The target is a PPPDE domain-containing protein from Mesangiospermae.

Target sequence: MAAQNGGGGGGTPVVLNVYDLTPMNNYLYWFGLGIFHSGIEVHGMEYGFGAHEFPASGVFEVEPKSCPGFVYRRSVRMGTTNMSRAEFRSFIENLAGKYNGNTYHLISKNCNHFTDDVCKNLTSKPIPGWVNRLARLG

Starting binder sequence: QHISKLELEILIGAAGKNVGHPEFEPIAAELLARAKKVDPDDDEEIQKILEELNEEYVRYAGPVEPRYRN

Computed backbone of the complex, before any changes:
């Protein structure tokens, strides 16, 4: 990630990378029905949560903006964190225990709930509402 | 969770296209056909279809995790 956008002297940028699950999002977004995947980028890597059938962590690490299987749409800068690389590693390892791949639920516990959880812990801000709109309607 | 019939149909369609597994595609198509016939006020059947979709999604959505995690 490039250096600070000139906003401040401290902290590490926290970026939400948002991906389309369907090309129809160009239309569904205007009606509040877009369906997205997101990952949180911090300390040079992107972290996401995905489904699988095993009682093991569904948390994964990929190069930013490059999550396979999804089409990158845009990034949202969420703010900064004072959490160091080592502190973040401990944090994400602990959080990963709450996000097993077999507990994935399209509405109640999906990838965007994970990124929201991480974002709140790092920046005290939720992810934008439009990212997980269908789950919020339920 | 209380999603509408329309929201369920959209979700099934998106999941079917996104997963890309040949065994999931006909399952998603069958669930979509069921969802289209459901009474919009039958919240129990809507929820039942959603839970069935989710069970199959978890089984077949592996490309996101197995390909990036060791």
């Amino acid at each position: 990630m490039a250096a600070q956008n000139g906003g401040g002297g401290g902290g590490t940028p926290v970026v939400l990378n948002v991906y389309d699950l369907t090309p129809m999002n160009n239309y569904l977004y205007w009606f509040g029905l877009g369906i997205f995947h997101s990952g949180i980028e911090v300390h040079g890597m992107e972290y996401g949560f995905g489904a699988h059938e095993f009682p093991a962590s569904g948390v994964f690490e990929v190069e930013p903006k490059s999550c396979p299987g999804f089409v990158y749409r845009r990034s949202v800068r969420m703010g900064t964190t004072n959490m160091s690389r080592a502190e973040f590693r401990s944090f994400i390892e602990n959080l990963a225990g709450k996000y097993n791949g077999n507990t994935y639920h399209l509405i109640s516990k999906n990838c965007n709930h994970f990124t929201d959880d991480v974002c709140k812990n790092l920046t005290s801000k939720p992810i934008p509402g439009w990212v997980n709109r269908l789950a919020r309607l339920g | 969770q209380h999603i509408s019939k329309l929201e369920l149909e959209i979700l099934i369609g998106a999941a079917g296209k996104n997963v890309g597994h040949p065994e999931f595609e006909p399952i998603a198509a069958e669930l979509l056909a069921r969802a289209k016939k459901v009474d919009p006020d039958d919240d129990e059947e809507i929820q039942k279809i959603l839970e069935e979709l989710n069970e199959e999604y978890v089984r077949y959505a592996g490309p996101v995790e197995p390909r990036y995690r060791n």

Every structure and binding outcome here is a computational prediction, and none comes from measurement.

## Candidate 1: N54→W, E65→H, R69→I

Together, the binder replacements N54→W, E65→H and R69→I are computed to be strongly unfavorable, and the candidate cannot be placed reliably on the target. In the starting design, N54 of helix 3 hydrogen-bonds to the backbone of target Y104 and L106, while E65 and R69, in the tail, make little contact. A bulky tryptophan at 54 is therefore the likeliest cause, though it is not tested alone. The start remains the parent, the best design so far, on which the next candidate is built.

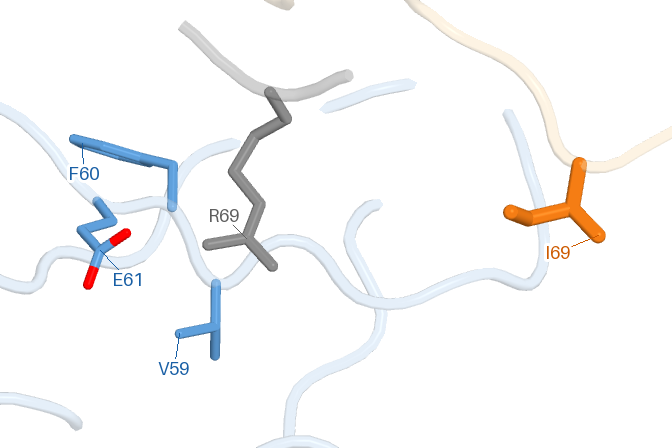
R69→I, overlaid on the parent's pose, is shown with the old side chain gray, the new one orange and target V59, F60 and E61 blue. Each close-up shows one of several predicted models, with close polar atoms joined by dashes; a bond that most other predictions lack is treated as absent in the text.

## Candidate 2: E65→Q

E65→Q is computed to be neutral, so the parent stays. The glutamate has no stable partner, and the uncharged glutamine only grazes target F60. Binder Y68 also settles against target V59, without evident benefit.

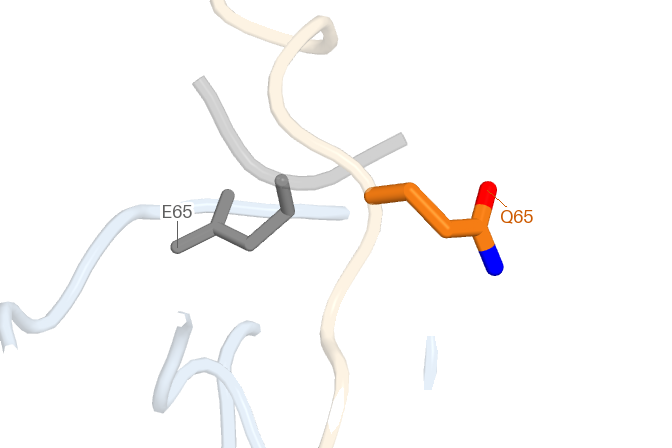
E65→Q is shown with the parent overlaid on the new pose and no target residue nearby.

## Candidate 3: R69→N

The replacement R69→N is also computed to be neutral and is left behind. Arginine only brushes target V59 and asparagine makes no lasting contact, so there is apparently little to lose.

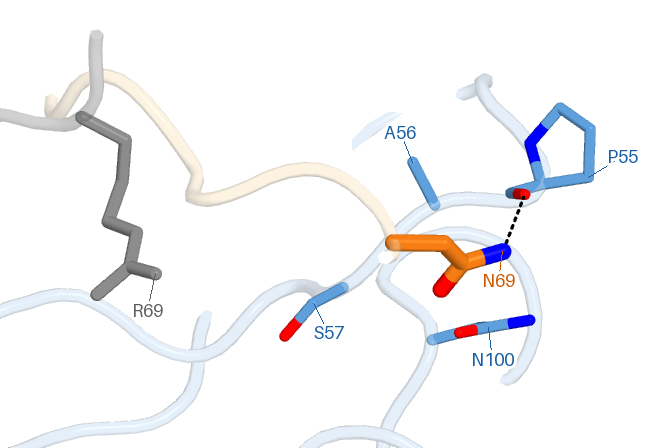
R69→N is shown in the new pose with target P55, A56, S57 and N100.

## Candidate 4: R69→L

R69→L is computed to be favorable and gives the new parent. Where arginine skimmed target V59, leucine packs against target V59 and I92, and its backbone hydrogen-bonds to that of V59. Binder V64 meanwhile leaves target F60. A nonpolar side chain plausibly helps seat the tail beside this target strand, at least in this background.

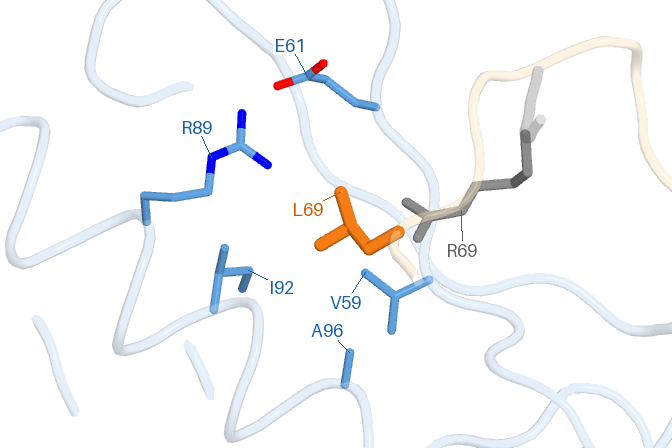
R69→L is shown in the new pose with target V59, E61, R89, I92 and A96.

## Candidate 5: R67→H

With R67→H, the effect is computed to be negligible, and the parent is kept. Histidine adds packing against target E61 and preserves the backbone-to-backbone hydrogen bond with it, a kind of bond that needs no particular side chain.

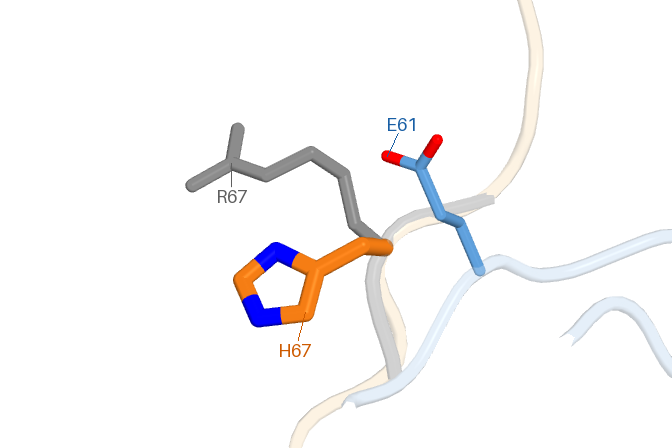
R67→H is shown beside target E61.

## Candidate 6: Q1→I

Q1→I is computed to be neutral and is not adopted. Glutamine rests on target I107, whereas isoleucine finds no regular partner. Chain ends are often mobile, which may make this contact cheap to lose.

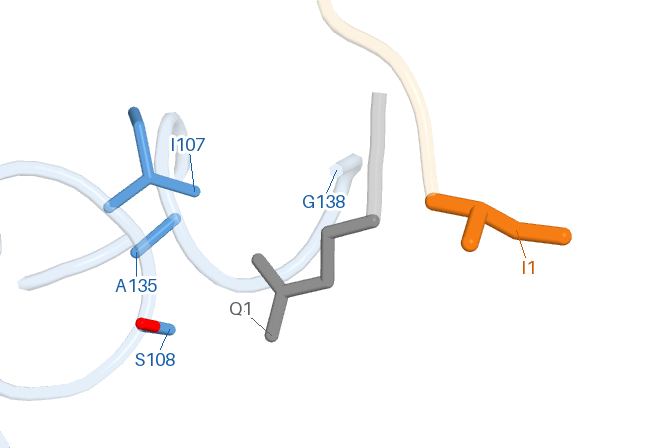
Q1→I is shown with target I107, S108, A135 and G138.

## Candidate 7: P63→K

The candidate carrying P63→K is computed to be favorable and becomes the parent. Proline lightly touches target A51, and lysine has no persistent contact. Elsewhere, binder A14 gains target L21 while binder L11 loses target L134. These contacts do not explain the gain, although removing a proline may ease the end of helix 3.

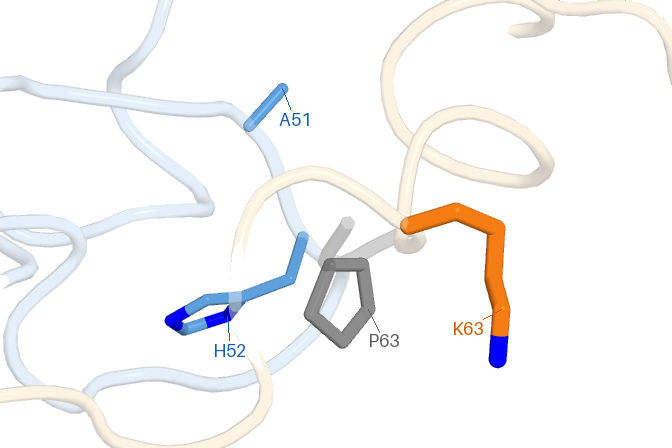
P63→K is shown near target A51 and H52.

## Candidate 8: L69→R

Restoring arginine through L69→R is computed to be neutral, and the parent keeps leucine. The contacts with target V59 and I92 disappear, as does some packing elsewhere, including binder Y68 on target G58. Leucine's earlier advantage thus seems to depend on context.

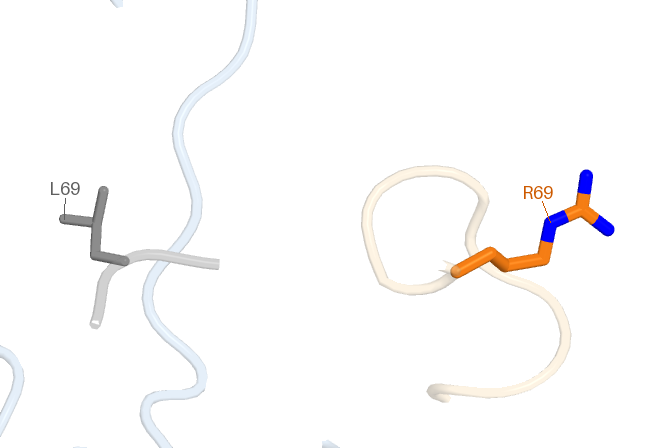
L69→R is shown in the new pose, with no target residue close enough to draw.

## Candidate 9: V64→D

V64→D is computed to be neither favorable nor unfavorable, leaving the parent in place. Neither side chain holds onto the target, which probably explains why a charge is tolerated. A new salt bridge from binder R67 to target E61 brings no clear gain.

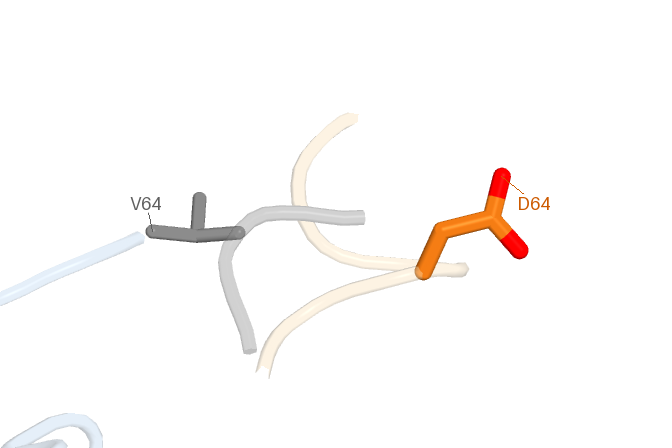
V64→D is shown in the new pose, away from any target residue.

## Candidate 10: L6→I, L11→I, L50→S

The combination of L6→I, L11→I and L50→S is computed to be highly unfavorable and is dropped. Position 6 grazes target L33 either way. Position 11 trades target I35, L106 and I107 for L134, and the small, polar S50 loses leucine's packing on target H105 and I107. Binder N54 also stops packing on target L106. Poorer coverage of this hydrophobic patch is the likely cause, though no single replacement can be blamed.

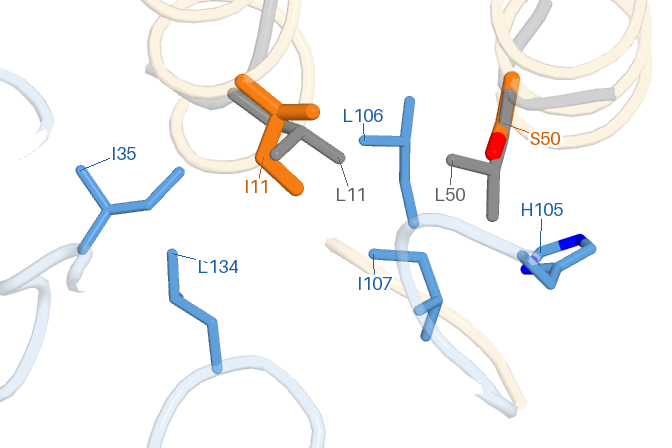
L11→I and L50→S are shown with target I35, H105, L106, I107 and L134.

## Candidate 11: E65→I

For E65→I, the outcome is computed to be neutral, and the parent stands. Isoleucine packs on target F60, where glutamate only skimmed F60 and P68. That extra nonpolar contact is apparently not enough to matter.

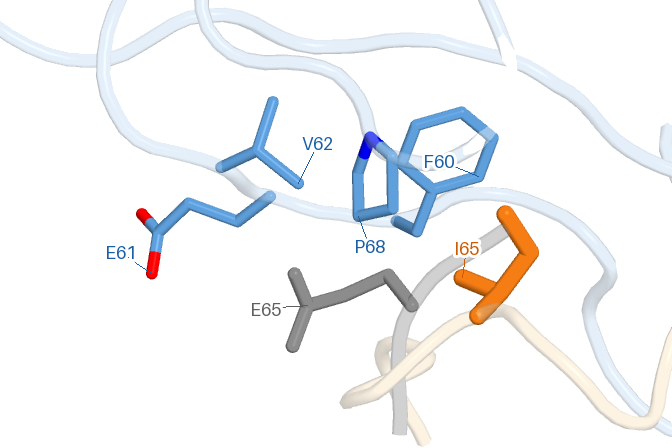
E65→I is shown with target F60, E61, V62 and P68.

## Candidate 12: A15→V

A15→V, in helix 1, is computed to be favorable and is carried forward. Alanine has no consistent contact, while valine just reaches target L21 and L106. Binder A14 loses target L21, and binder R67 forms a salt bridge with target E61, but both shifts also accompany the neutral V64→D. This suggests that valine itself helps, perhaps by filling a small hydrophobic gap.

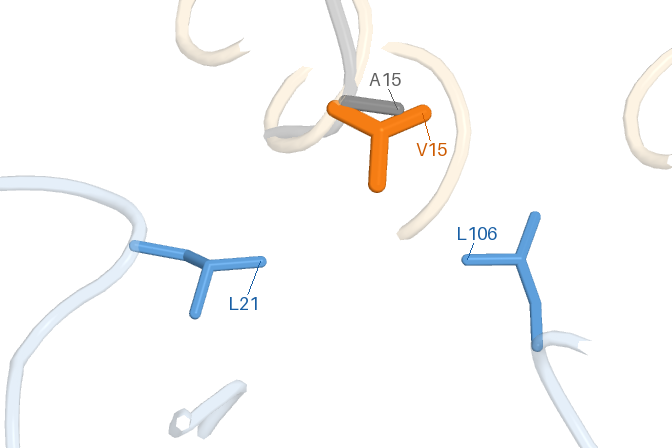
A15→V is shown with target L21 and L106.

## Candidate 13: L69→R

On this parent, L69→R is again computed to be neutral and is not kept. Position 69 releases target V59 and I92, binder P66 leaves target F60, and binder R67 loses its bonds to target E61. This arrangement of the tail appears dispensable.

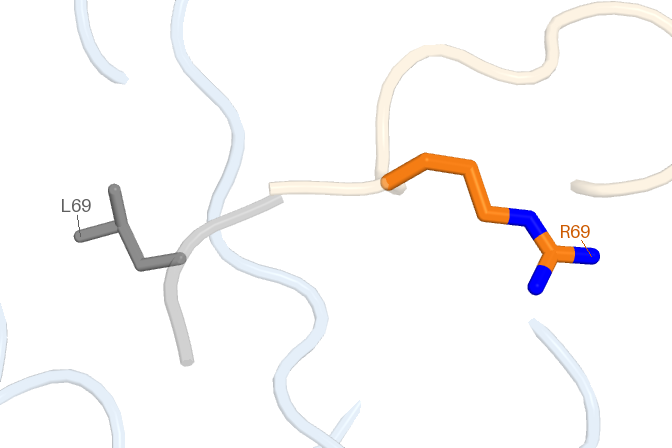
L69→R is shown with the parent overlaid on the new pose and no target residue in range.

## Candidate 14: E9→M

The effect of E9→M is computed to be negligible, so the parent is unchanged. Neither residue engages the target from this position in helix 1, which presumably leaves methionine's hydrophobicity unused.

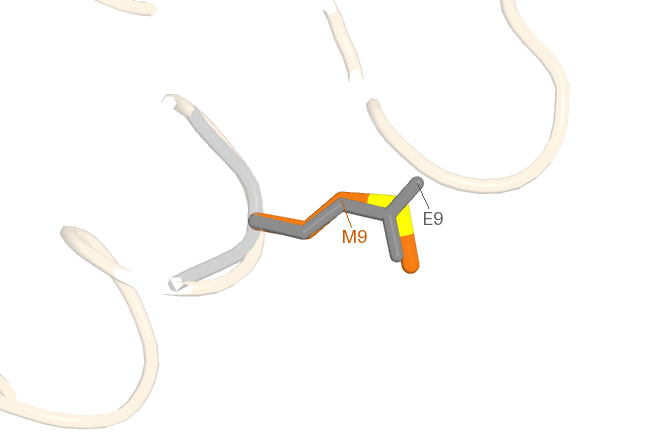
E9→M is shown with no target residue nearby.

## Candidate 15: E65→F, R67→H, L69→R

Made together, E65→F, R67→H and L69→R are computed to be favorable, and all pass into the new parent. Position 65 moves from target P68 to G69. H67 gives up arginine's bonds to target E61 and lies against target F60 and P68, while position 69 exchanges target V59 and I92 for H52 and F54. Binder Y68 shifts from target H52 and G58 to G50 and A51.

The tail's rings may suit this surface of aromatic residues, proline and glycines. R67→H and L69→R are each neutral alone, but E65→F is never isolated, so the gain could come from phenylalanine or from the combination.

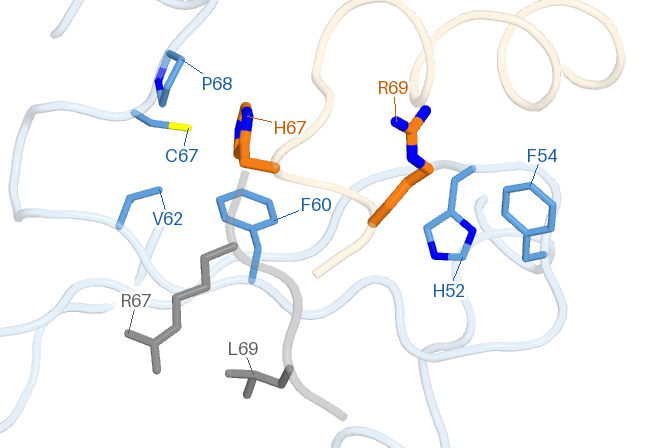
L69→R and R67→H are shown in the new pose with target H52, F54, F60 and P68.

## Candidate 16: R59→I, G62→M, Y68→Q

R59→I, G62→M and Y68→Q are jointly computed to be strongly unfavorable, and the parent stays. Position 59 loses a glancing contact with target E53. M62 packs on target A51, H52 and E53 but lacks glycine's backbone hydrogen bond to A51. Q68 loses the tyrosine's packing on target G50, A51, F60 and F70. The binder shifts as a whole, and its E7 loses a salt bridge to target R136. Added bulk at 62, the missing ring at 68, or both may be responsible.

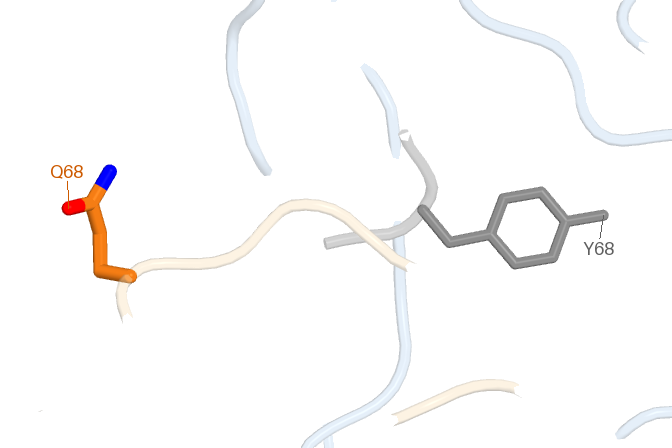
Y68→Q is shown in the new pose, with no target residue close enough to draw.

## Candidate 17: L11→F, L50→A, L53→M

The candidate with L11→F, L50→A and L53→M is computed to be very unfavorable and is discarded. F11 keeps leucine's partners, target I35, I107 and L134. However, A50 no longer reaches target H105 and I107, M53 only brushes target L106, and binder E7 loses its salt bridge to target R136. As in candidate 10, a smaller residue at 50 is a plausible but unisolated cause.

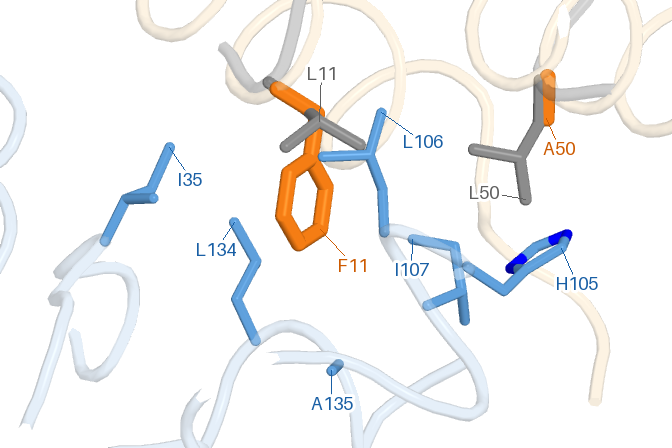
L11→F and L50→A are shown with target I35, H105, L106, I107 and L134.

## Candidate 18: V58→I

V58→I is computed to be neutral and is not retained. Isoleucine keeps valine's contact with target E53 and extends to target N102 and Y104. There seems to be room for a larger side chain, but no reward for it.

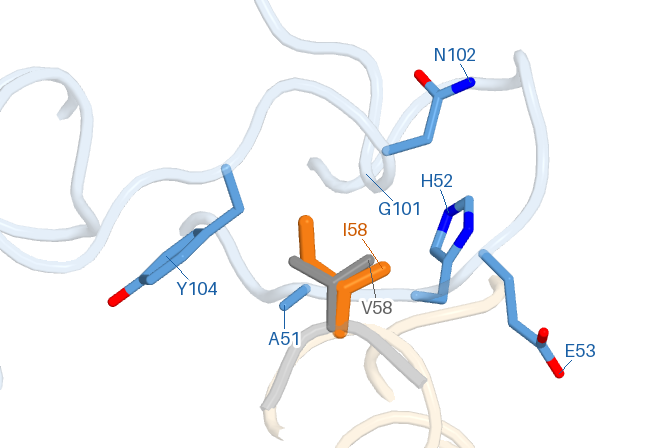
V58→I is shown with target residues including E53, N102 and Y104.

## Candidate 19: Y68→H

With Y68→H, the result is computed to be neutral, and the parent keeps tyrosine. Histidine still packs on target G50, A51 and F60, losing F70 but adding a hydrogen bond to the A51 backbone. A smaller aromatic ring appears to serve about as well.

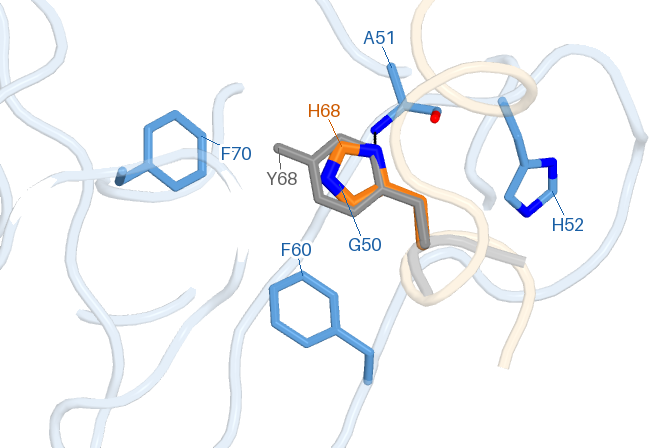
Y68→H is shown with target G50, A51, H52, F60 and F70.

## The best design

Candidate 15 ranks highest and is computed to be far more favorable than the start. It carries A15→V, P63→K, E65→F and R67→H, with position 69 back at arginine.

Final binder sequence: QHISKLELEILIGAVGKNVGHPEFEPIAAELLARAKKVDPDDDEEIQKILEELNEEYVRYAGKVFPHYRN

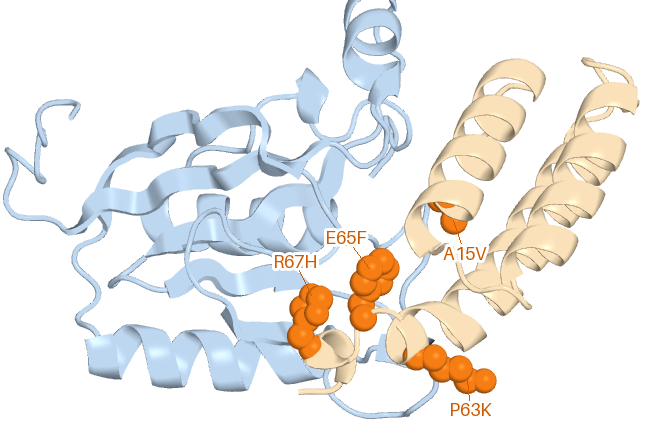
The final complex is shown with the target pale blue, the binder pale orange and the side chains that differ from the start as orange spheres.

## What this target wants

The predictions favor hydrophobic coverage of target L33, I35, L106, I107 and L134, supplied by binder I3, I10, L11, L50, L53 and Y57, with valine preferred over alanine at 15. Polar contacts accompany this packing: binder N54 bonds to the backbone of target Y104 and L106, binder E51 to target H105, and binder E7 to target R136.

Toward the binder's end, the favored design has glycine at 62 against target A51, lysine rather than proline at 63, and rings at 65, 67 and 68 over the surface around target F60, P68 and G69. Either leucine or arginine can serve at 69, depending on its neighbors, and binder positions 1, 9, 58 and 64 tolerate the replacements tried.

The large predicted losses all come from combined replacements, so the cautions are inferences: avoid shrinking binder L50 while disturbing the leucines around it, putting bulk at 54 or 62, or removing the ring at 68.